Mutating a nanobody against a HigA antidote protein

The target is a bacterial addiction module antidote protein of the HigA family.

Target sequence: MTAKRPSKSRVRMSHPGAILRDNFLKTHGLSVYRVAKEIGVPLPRLNDIILAKRGISAEMGVLLARYFGTSEDFFVNLQGDFDRRNAERALKVRLAAIRPVVCRRN

Starting nanobody, numbered sequentially along the chain: EVQLVESGGGLVQPGGSLRLSCAASDYISRFFNIGWYRQAPGKGREFVAAIVGTDIADYADSVKGRFTISRDNSKNTVYLQMNSLRAEDTAVYYCAARERPGTPYKYWGQGTQVTVSS

The predicted pose of the binder on its target:
Amino acid sequence: MTAKRPSKSRVRMSHPGAILRDNFLKTHGLSVYRVAKEIGVPLPRLNDIILAKRGISAEMGVLLARYFGTSEDFFVNLQGDFDRRNAERALKVRLAAIRPVVCRRN
Amino acid sequence: EVQLVESGGGLVQPGGSLRLSCAASDYISRFFNIGWYRQAPGKGREFVAAIVGTDIADYADSVKGRFTISRDNSKNTVYLQMNSLRAEDTAVYYCAARERPGTPYKYWGQGTQVTVSS
Repeated sequence: MTAKRPSKSRVRMSHPGAILRDNFLKTHGLSVYRVAKEIGVPLPRLNDIILAKRGISAEMGVLLARYFGTSEDFFVNLQGDFDRRNAERALKVRLAAIRPVVCRRN
Repeated sequence: EVQLVESGGGLVQPGGSLRLSCAASDYISRFFNIGWYRQAPGKGREFVAAIVGTDIADYADSVKGRFTISRDNSKNTVYLQMNSLRAEDTAVYYCAARERPGTPYKYWGQGTQVTVSS
């Protein structure tokens, strides 16, 4: 039986772009076009994030935070949490083999 | 006109807990941002926590892991569960809201006092 990719809906529900689309734009009638215009970024750049084709950079993160009135690191941390969780999942076996550094008892 | 009314403040010892409530006179789903600010004596008003957009919780670094914001849309109420309280959490806590990004916070409660003292 072949390993199955996570479903697109599951990945999109946790992807920063899906959160931005579903929790910040859709329910309050904000279009990608309007947000891109108001924060001064190219529409394709923001659209790629919404479509989960691109991560949220530090620059984009602070612009979105100012616009939506979140803490300044909210969107950067959202991206970082996503990337960290994916890395932990992909590296589970390798991480189990690494011994943490410990202080020597003298 | 939308009104916000805070309750649940009081005096607690360090390490204690309190739960604040903010009751709104209208649907809280109309607000893009609704949450909590606080002001200690002689200091400016500072962000504590908010629900942003649809059910996204956002916290100031100083309260992460200790405070939890939540809401009950059927009661038009936002809650702030405050655990592991410290003396520096002493302040008047205000409920605040705005309808859209890019606009000032328009709605403010009158505040509820939280005092953390041994």

All structures and effects on binding here are computed, not measured, and each verdict reflects how a prediction model rates the interface.

1. What happens when the nanobody's glycine 102, in CDR3, is changed to leucine? Result: The mutant is a poorer predicted binder than the starting design. Glycine only grazes the target's Tyr67, while leucine rests against it. However, the binder's Pro101 loses the target's Leu30 and Phe68, and its Phe32 loses Phe24, which may outweigh the gain. The starting design remains the incumbent, the best so far and the base for the next mutation.

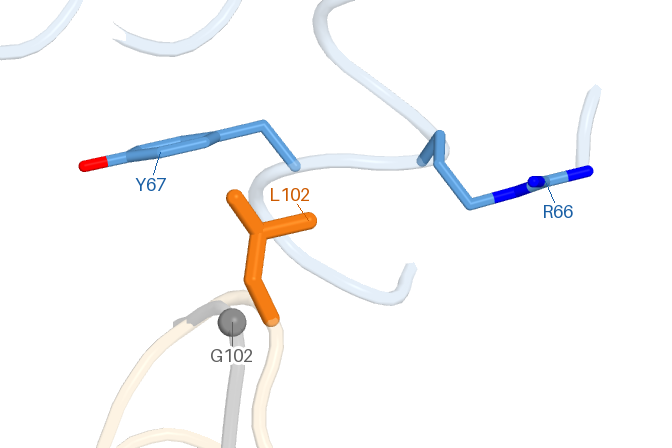
Glycine 102 to leucine beside the target's Arg66 and Tyr67, with the old residue in gray, the new one in orange and target residues in blue. Throughout, dashed lines are the polar contacts of just the one model drawn; the text goes by what most predictions agree on, which may be fewer bonds.

2. How does phenylalanine 32 to asparagine, in CDR1, fare? Result: It is predicted to be harmful, and the incumbent stays. The phenylalanine ring lies against the target's Phe24, His28 and Phe68. Asparagine keeps His28 and hydrogen-bonds to it and to the Phe68 backbone, but gives up the nonpolar contact with both phenylalanines. The binder's Thr54 also loses hydrogen bonds. A small polar group seems a poor trade in this aromatic patch.

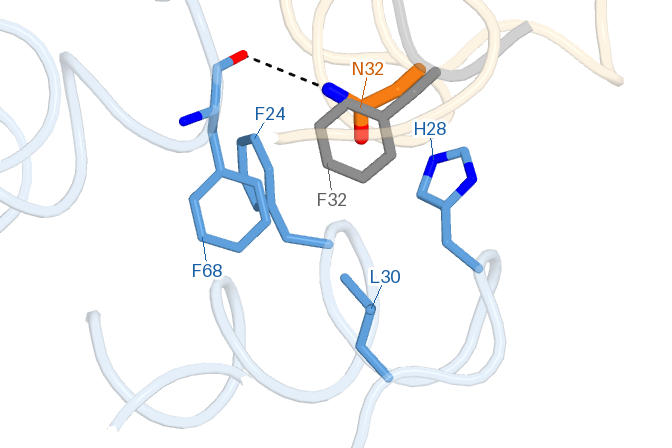
Phenylalanine 32 to asparagine among the target's Phe24, His28, Leu30 and Phe68.

3. What does isoleucine 56 to leucine do in CDR2? Result: It is predicted to be harmless, scoring about level with the incumbent, and is not kept. Both isomers touch the target's Asn23, Phe24 and Phe74. The binder's Thr54 loses its backbone hydrogen bonds to Asn23 while its neighbors Gly53 and Asp55 gain bonds there, so the changes may roughly cancel.

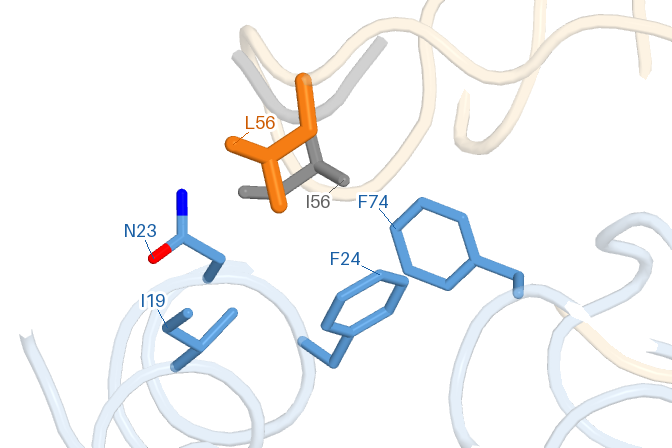
Isoleucine 56 to leucine near the target's Ile19, Asn23, Phe24 and Phe74.

4. What about phenylalanine 32 to proline, threonine 54 to leucine and tyrosine 59 to arginine together? Result: The mutant is inferior by the score and is dropped. Proline keeps the target's His28 but not Phe24 or Phe68. In CDR2, leucine still touches the target's Asn23 and Thr27 but lacks threonine's hydrogen bond to Thr27, and arginine loses tyrosine's faint contact with Ser71. The lost aromatic contacts are a plausible cause, though no single mutation can be blamed.

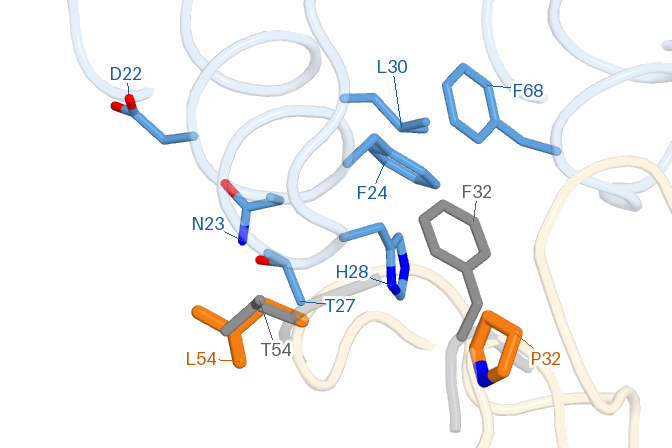
Threonine 54 to leucine and phenylalanine 32 to proline, with the target's Asn23, Phe24, Thr27, His28 and Phe68.

5. What is the effect of threonine 54 to alanine? Result: This mutant is a better predicted binder and becomes the incumbent. Alanine gives up the hydroxyl that bonds to the target's Thr27, yet retains contact with Asn23 and Thr27 and the backbone hydrogen bonds to Asn23. The hydroxyl appears dispensable, although the contacts do not explain why removing it helps.

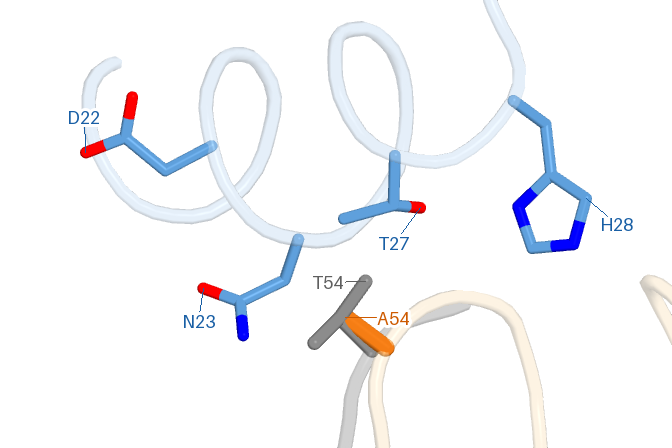
Threonine 54 to alanine beside the target's Asp22, Asn23, Thr27 and His28.

6. How does isoleucine 56 to leucine behave with Ala54 in the binder? Result: The mutant is expected to be a much weaker binder and is discarded. Leucine again touches the target's Asn23, Phe24 and Phe74. This time Ala54 loses Asn23 altogether, backbone bonds included, and the binder's Asp55 gains a bond there without help from Gly53. The effect of this swap seems to depend on how the surrounding loop settles.

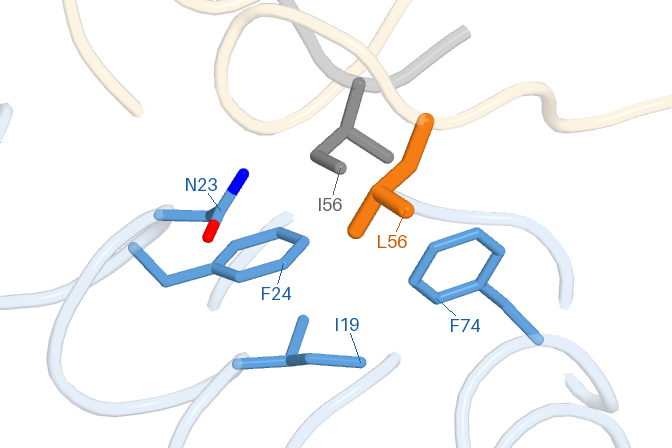
Isoleucine 56 to leucine, with the target's Ile19, Asn23, Phe24 and Phe74.

7. What follows from arginine 100 to leucine, in CDR3? Result: It is predicted to destabilize the complex greatly, so the incumbent holds. Arginine sits near the target's like-charged Arg34, and leucine removes that pairing but finds no lasting contact. Meanwhile the binder's Asn33 and Arg98 lose hydrogen bonds to the target backbone at Gly69 and Tyr67, respectively, and its Pro101 loses Leu30. Arginine may help position the loop.

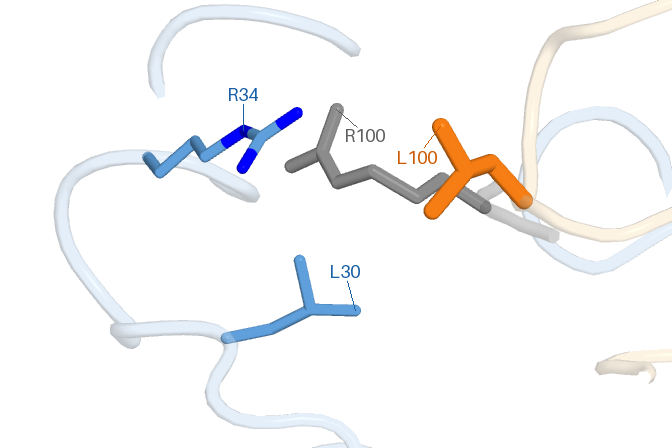
Arginine 100 to leucine near the target's Leu30 and Arg34.

8. What comes of combining phenylalanine 32 to leucine, aspartate 58 to serine and arginine 100 to lysine? Result: The mutant is far inferior by the score and is rejected. It cannot be placed reliably on the target, so its contacts are unknown. In the incumbent, Phe32 meets the target's Phe24, His28, Leu30 and Phe68, Arg100 lies near Arg34, and Asp58 in CDR2 hydrogen-bonds to the side chain and backbone of Ser71. Serine may be too short for that job, but the mutations cannot be judged separately.

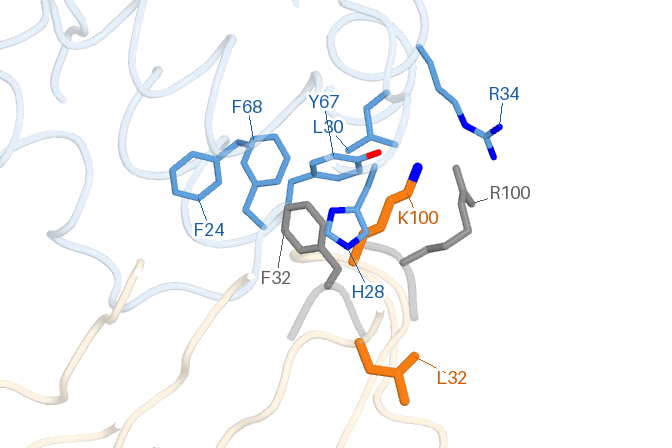
Phenylalanine 32 to leucine and arginine 100 to lysine, laid onto the earlier design's pose, near the target's Phe24, His28, Arg34 and Phe68.

9. How do valine 52 to leucine, glutamate 99 to tyrosine and glycine 102 to tryptophan fare together? Result: They make a far poorer predicted binder, with no trustworthy placement, and are dropped. Valine in CDR2 nestles against the target's Phe24 and Thr70, while the glutamate and glycine in CDR3 only skim His28 and Tyr67. Every replacement is larger, so crowding is possible, but its source is unresolved.

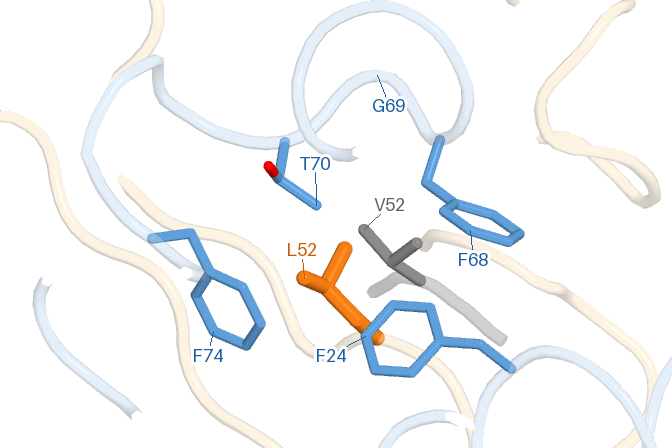
Valine 52 to leucine near the target's Phe24, Phe68, Gly69, Thr70 and Phe74.

10. What does glycine 102 to leucine do in the Ala54 incumbent? Result: It is predicted to be very harmful and is not kept. Leucine again firms up a marginal contact with the target's Tyr67. But the binder's Phe32 and Ile56 both lose the target's Phe24, and its Asn33 loses the bond to the Gly69 backbone. In this setting, the added bulk may shift the other loops.

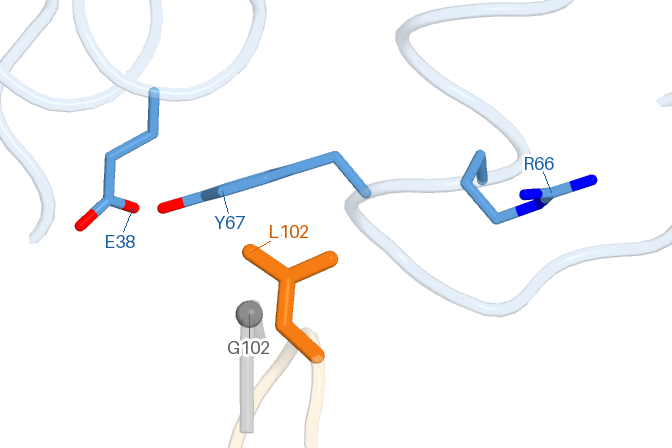
Glycine 102 to leucine beside the target's Glu38, Arg66 and Tyr67.

11. What happens with serine 29 to proline, in CDR1? Result: Predicted binding is essentially unchanged, and the incumbent stays. Serine hardly reaches the target's His28, whereas proline's backbone hydrogen-bonds to it. This position at the rim appears to accept a rigid residue, though the new bond brings no clear benefit.

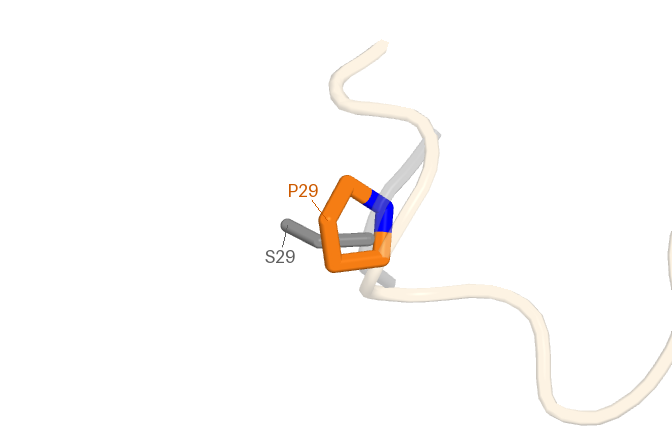
Serine 29 to proline, with no target residue close enough to be drawn.

12. What is the effect of tyrosine 59 to lysine? Result: The mutant is expected to bind much more weakly and is set aside. Either residue only brushes the target's Ser71, so direct contact does not explain the drop. The binder's Asn33 and Arg98 lose bonds to the target backbone, and its Ile56 loses the target's Phe24. Tyrosine may support the nanobody's own structure around CDR2.

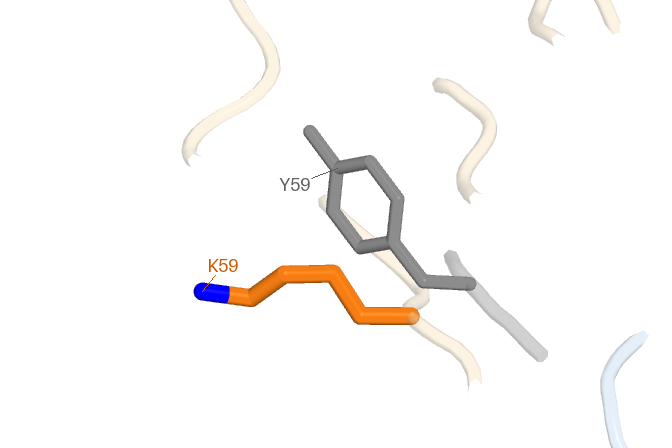
Tyrosine 59 to lysine, with no target residue near enough to be shown.

13. What about phenylalanine 32 to leucine, alanine 54 to lysine and glycine 102 to leucine together? Result: The combination is predicted to stabilize the complex, and all of it carries into the new incumbent. Leu32 keeps the target's His28 and Phe68 but gives up Phe24 and Leu30. Lys54 still lies along the target's Asn23 and Thr27, with its backbone bonded to that of Asn23. Leu102 now contacts the target's Glu38 and Tyr67 and forms a backbone-to-backbone hydrogen bond with Tyr67. Since Leu102 alone scores worse, its partners may let CDR3 seat differently, but none can take sole credit.

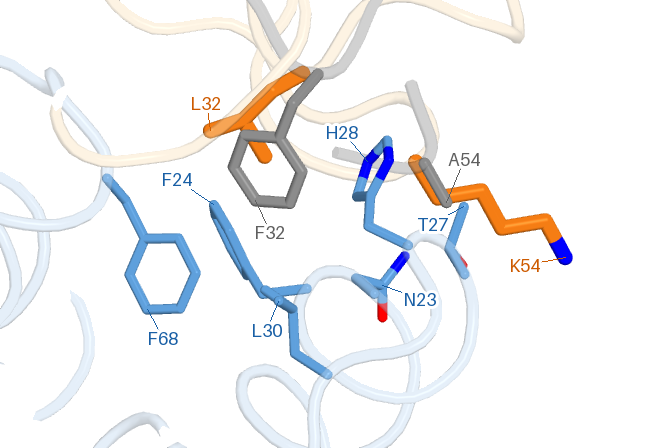
Phenylalanine 32 to leucine and alanine 54 to lysine, with the target's Asn23, Phe24, Thr27, His28 and Phe68.

14. How does phenylalanine 31 to lysine, in CDR1, fare? Result: It gives a far poorer predicted binder with an uncertain docking position, and the incumbent stands. Phenylalanine has only glancing contact with the target's His28, too little to explain the loss. Its ring may help shape CDR1 in a way that a flexible, charged chain cannot.

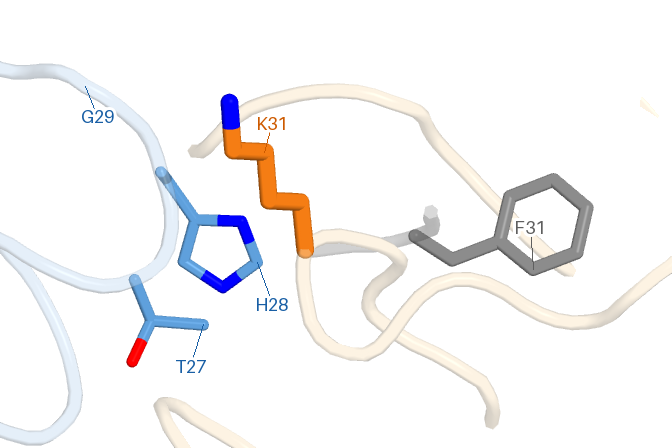
Phenylalanine 31 to lysine, laid onto the earlier design's pose, near the target's Thr27, His28 and Gly29.

15. What does valine 52 to isoleucine do? Result: The mutation is predicted to be severely harmful, leaving no dependable model of the complex, and is rejected. Valine fits among the target's Phe24, Thr70 and Phe74. Isoleucine has similar chemistry and just one more carbon, which suggests a site with little spare room. That reading also fits the earlier combination containing Leu52.

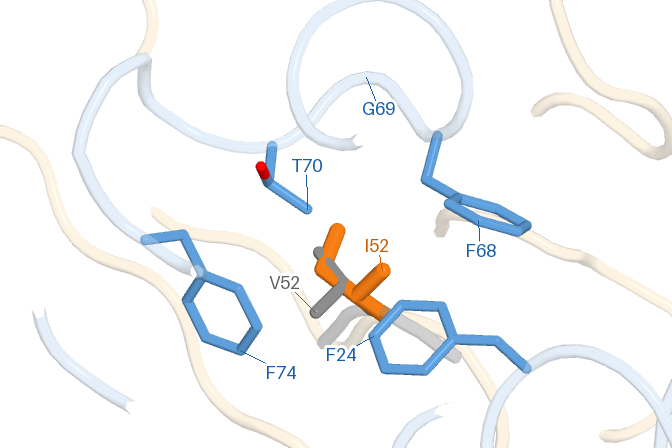
Valine 52 to isoleucine among the target's Phe24, Phe68, Gly69, Thr70 and Phe74.

16. What follows from aspartate 55 to proline, in CDR2? Result: The mutant is about equal by the score and is not adopted. Both residues only graze the target's Asn23. Small changes nearby appear to balance: the binder's Ile56 regains the target's Phe24, for instance, while its Gly53 loses a hydrogen bond to His28. The acidic side chain seems unnecessary here.

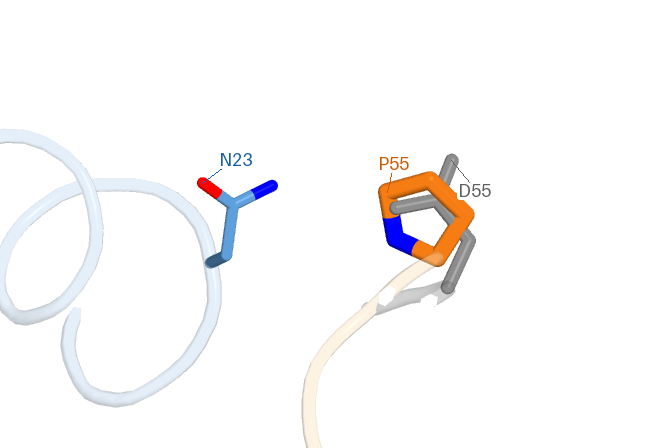
Aspartate 55 to proline beside the target's Asn23.

17. What happens with tyrosine 105 to leucine, in CDR3? Result: The mutant is expected to be a stronger binder and takes over as the incumbent. Tyrosine scarcely meets the target's Gly69, and leucine makes no persistent contact, so the benefit is probably indirect. The binder's Asn33 recovers its hydrogen bond to the Gly69 backbone, although its Gly53 loses the target's His28 and its Pro101 loses Phe68. The smaller side chain may let the nanobody settle better near Gly69.

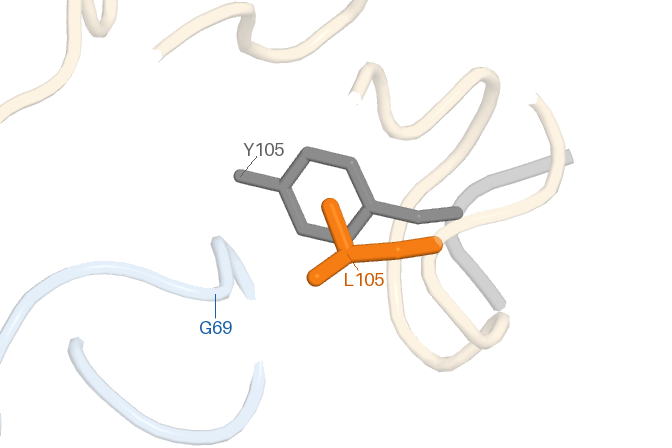
Tyrosine 105 to leucine near the target's Gly69.

18. How do aspartate 58 to isoleucine, arginine 98 to lysine and leucine 102 to isoleucine perform together? Result: They are predicted to destabilize the complex greatly, with no reliable placement, and are not kept. In the incumbent, Asp58 hydrogen-bonds to the target's Ser71, Arg98 lies against Gly69, and Leu102 engages Glu38 and Tyr67. Isoleucine's side chain cannot replace aspartate's hydrogen bonds, but either CDR3 mutation could also contribute.

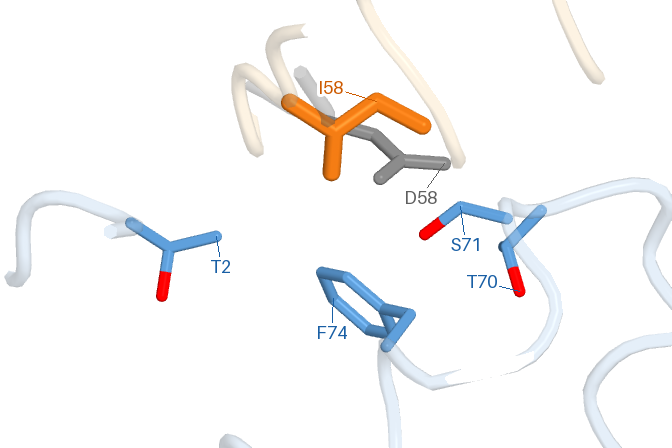
Aspartate 58 to isoleucine near the target's Thr70, Ser71 and Phe74.

The best design overall is mutant 17, a far better predicted binder than the start, with a confidently modelled interface. It carries phenylalanine 32 to leucine, threonine 54 to lysine (by way of alanine), glycine 102 to leucine and tyrosine 105 to leucine.

Final sequence: EVQLVESGGGLVQPGGSLRLSCAASDYISRFLNIGWYRQAPGKGREFVAAIVGKDIADYADSVKGRFTISRDNSKNTVYLQMNSLRAEDTAVYYCAARERPLTPLKYWGQGTQVTVSS

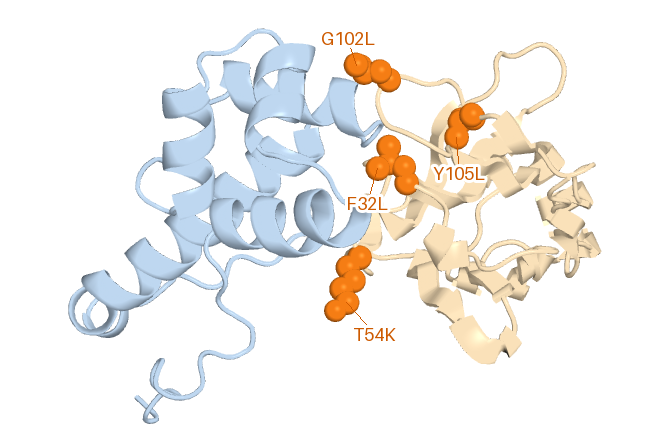
The whole final complex, with the target in pale blue, the binder in pale orange and the side chains that differ from the start as orange spheres.

What does this target want from a binder? The predictions favor closely fitted nonpolar side chains over its aromatic residues. The binder's Val52 sits against the target's Phe24, Thr70 and Phe74, its Ile56 against Asn23 and Phe74, and its Leu32 against His28 and Phe68. In CDR3, Pro101 and Leu102 cover the target's Leu30, Glu38 and Tyr67. The leucines at 32 and 102 are supported only as a set with Lys54.

Hydrogen bonds, mostly to the target's backbone, complete the modelled interface. The binder's Asn33 bonds to Phe68 and Gly69, its Asp58 to Ser71, and the backbones of its residues 54 and 102 to Asn23 and Tyr67. Position 54 does not appear to need a hydroxyl, and leucine is favored over tyrosine at 105.

The predictions argue against enlarging the binder's Val52, swapping Ile56 for leucine, or putting asparagine at 32. They also favor keeping Asp58, though it is only ever changed alongside other mutations. Avoid treating residues with little target contact as free to change: lysine at 31 or 59 and leucine at 100 each bring a large predicted loss.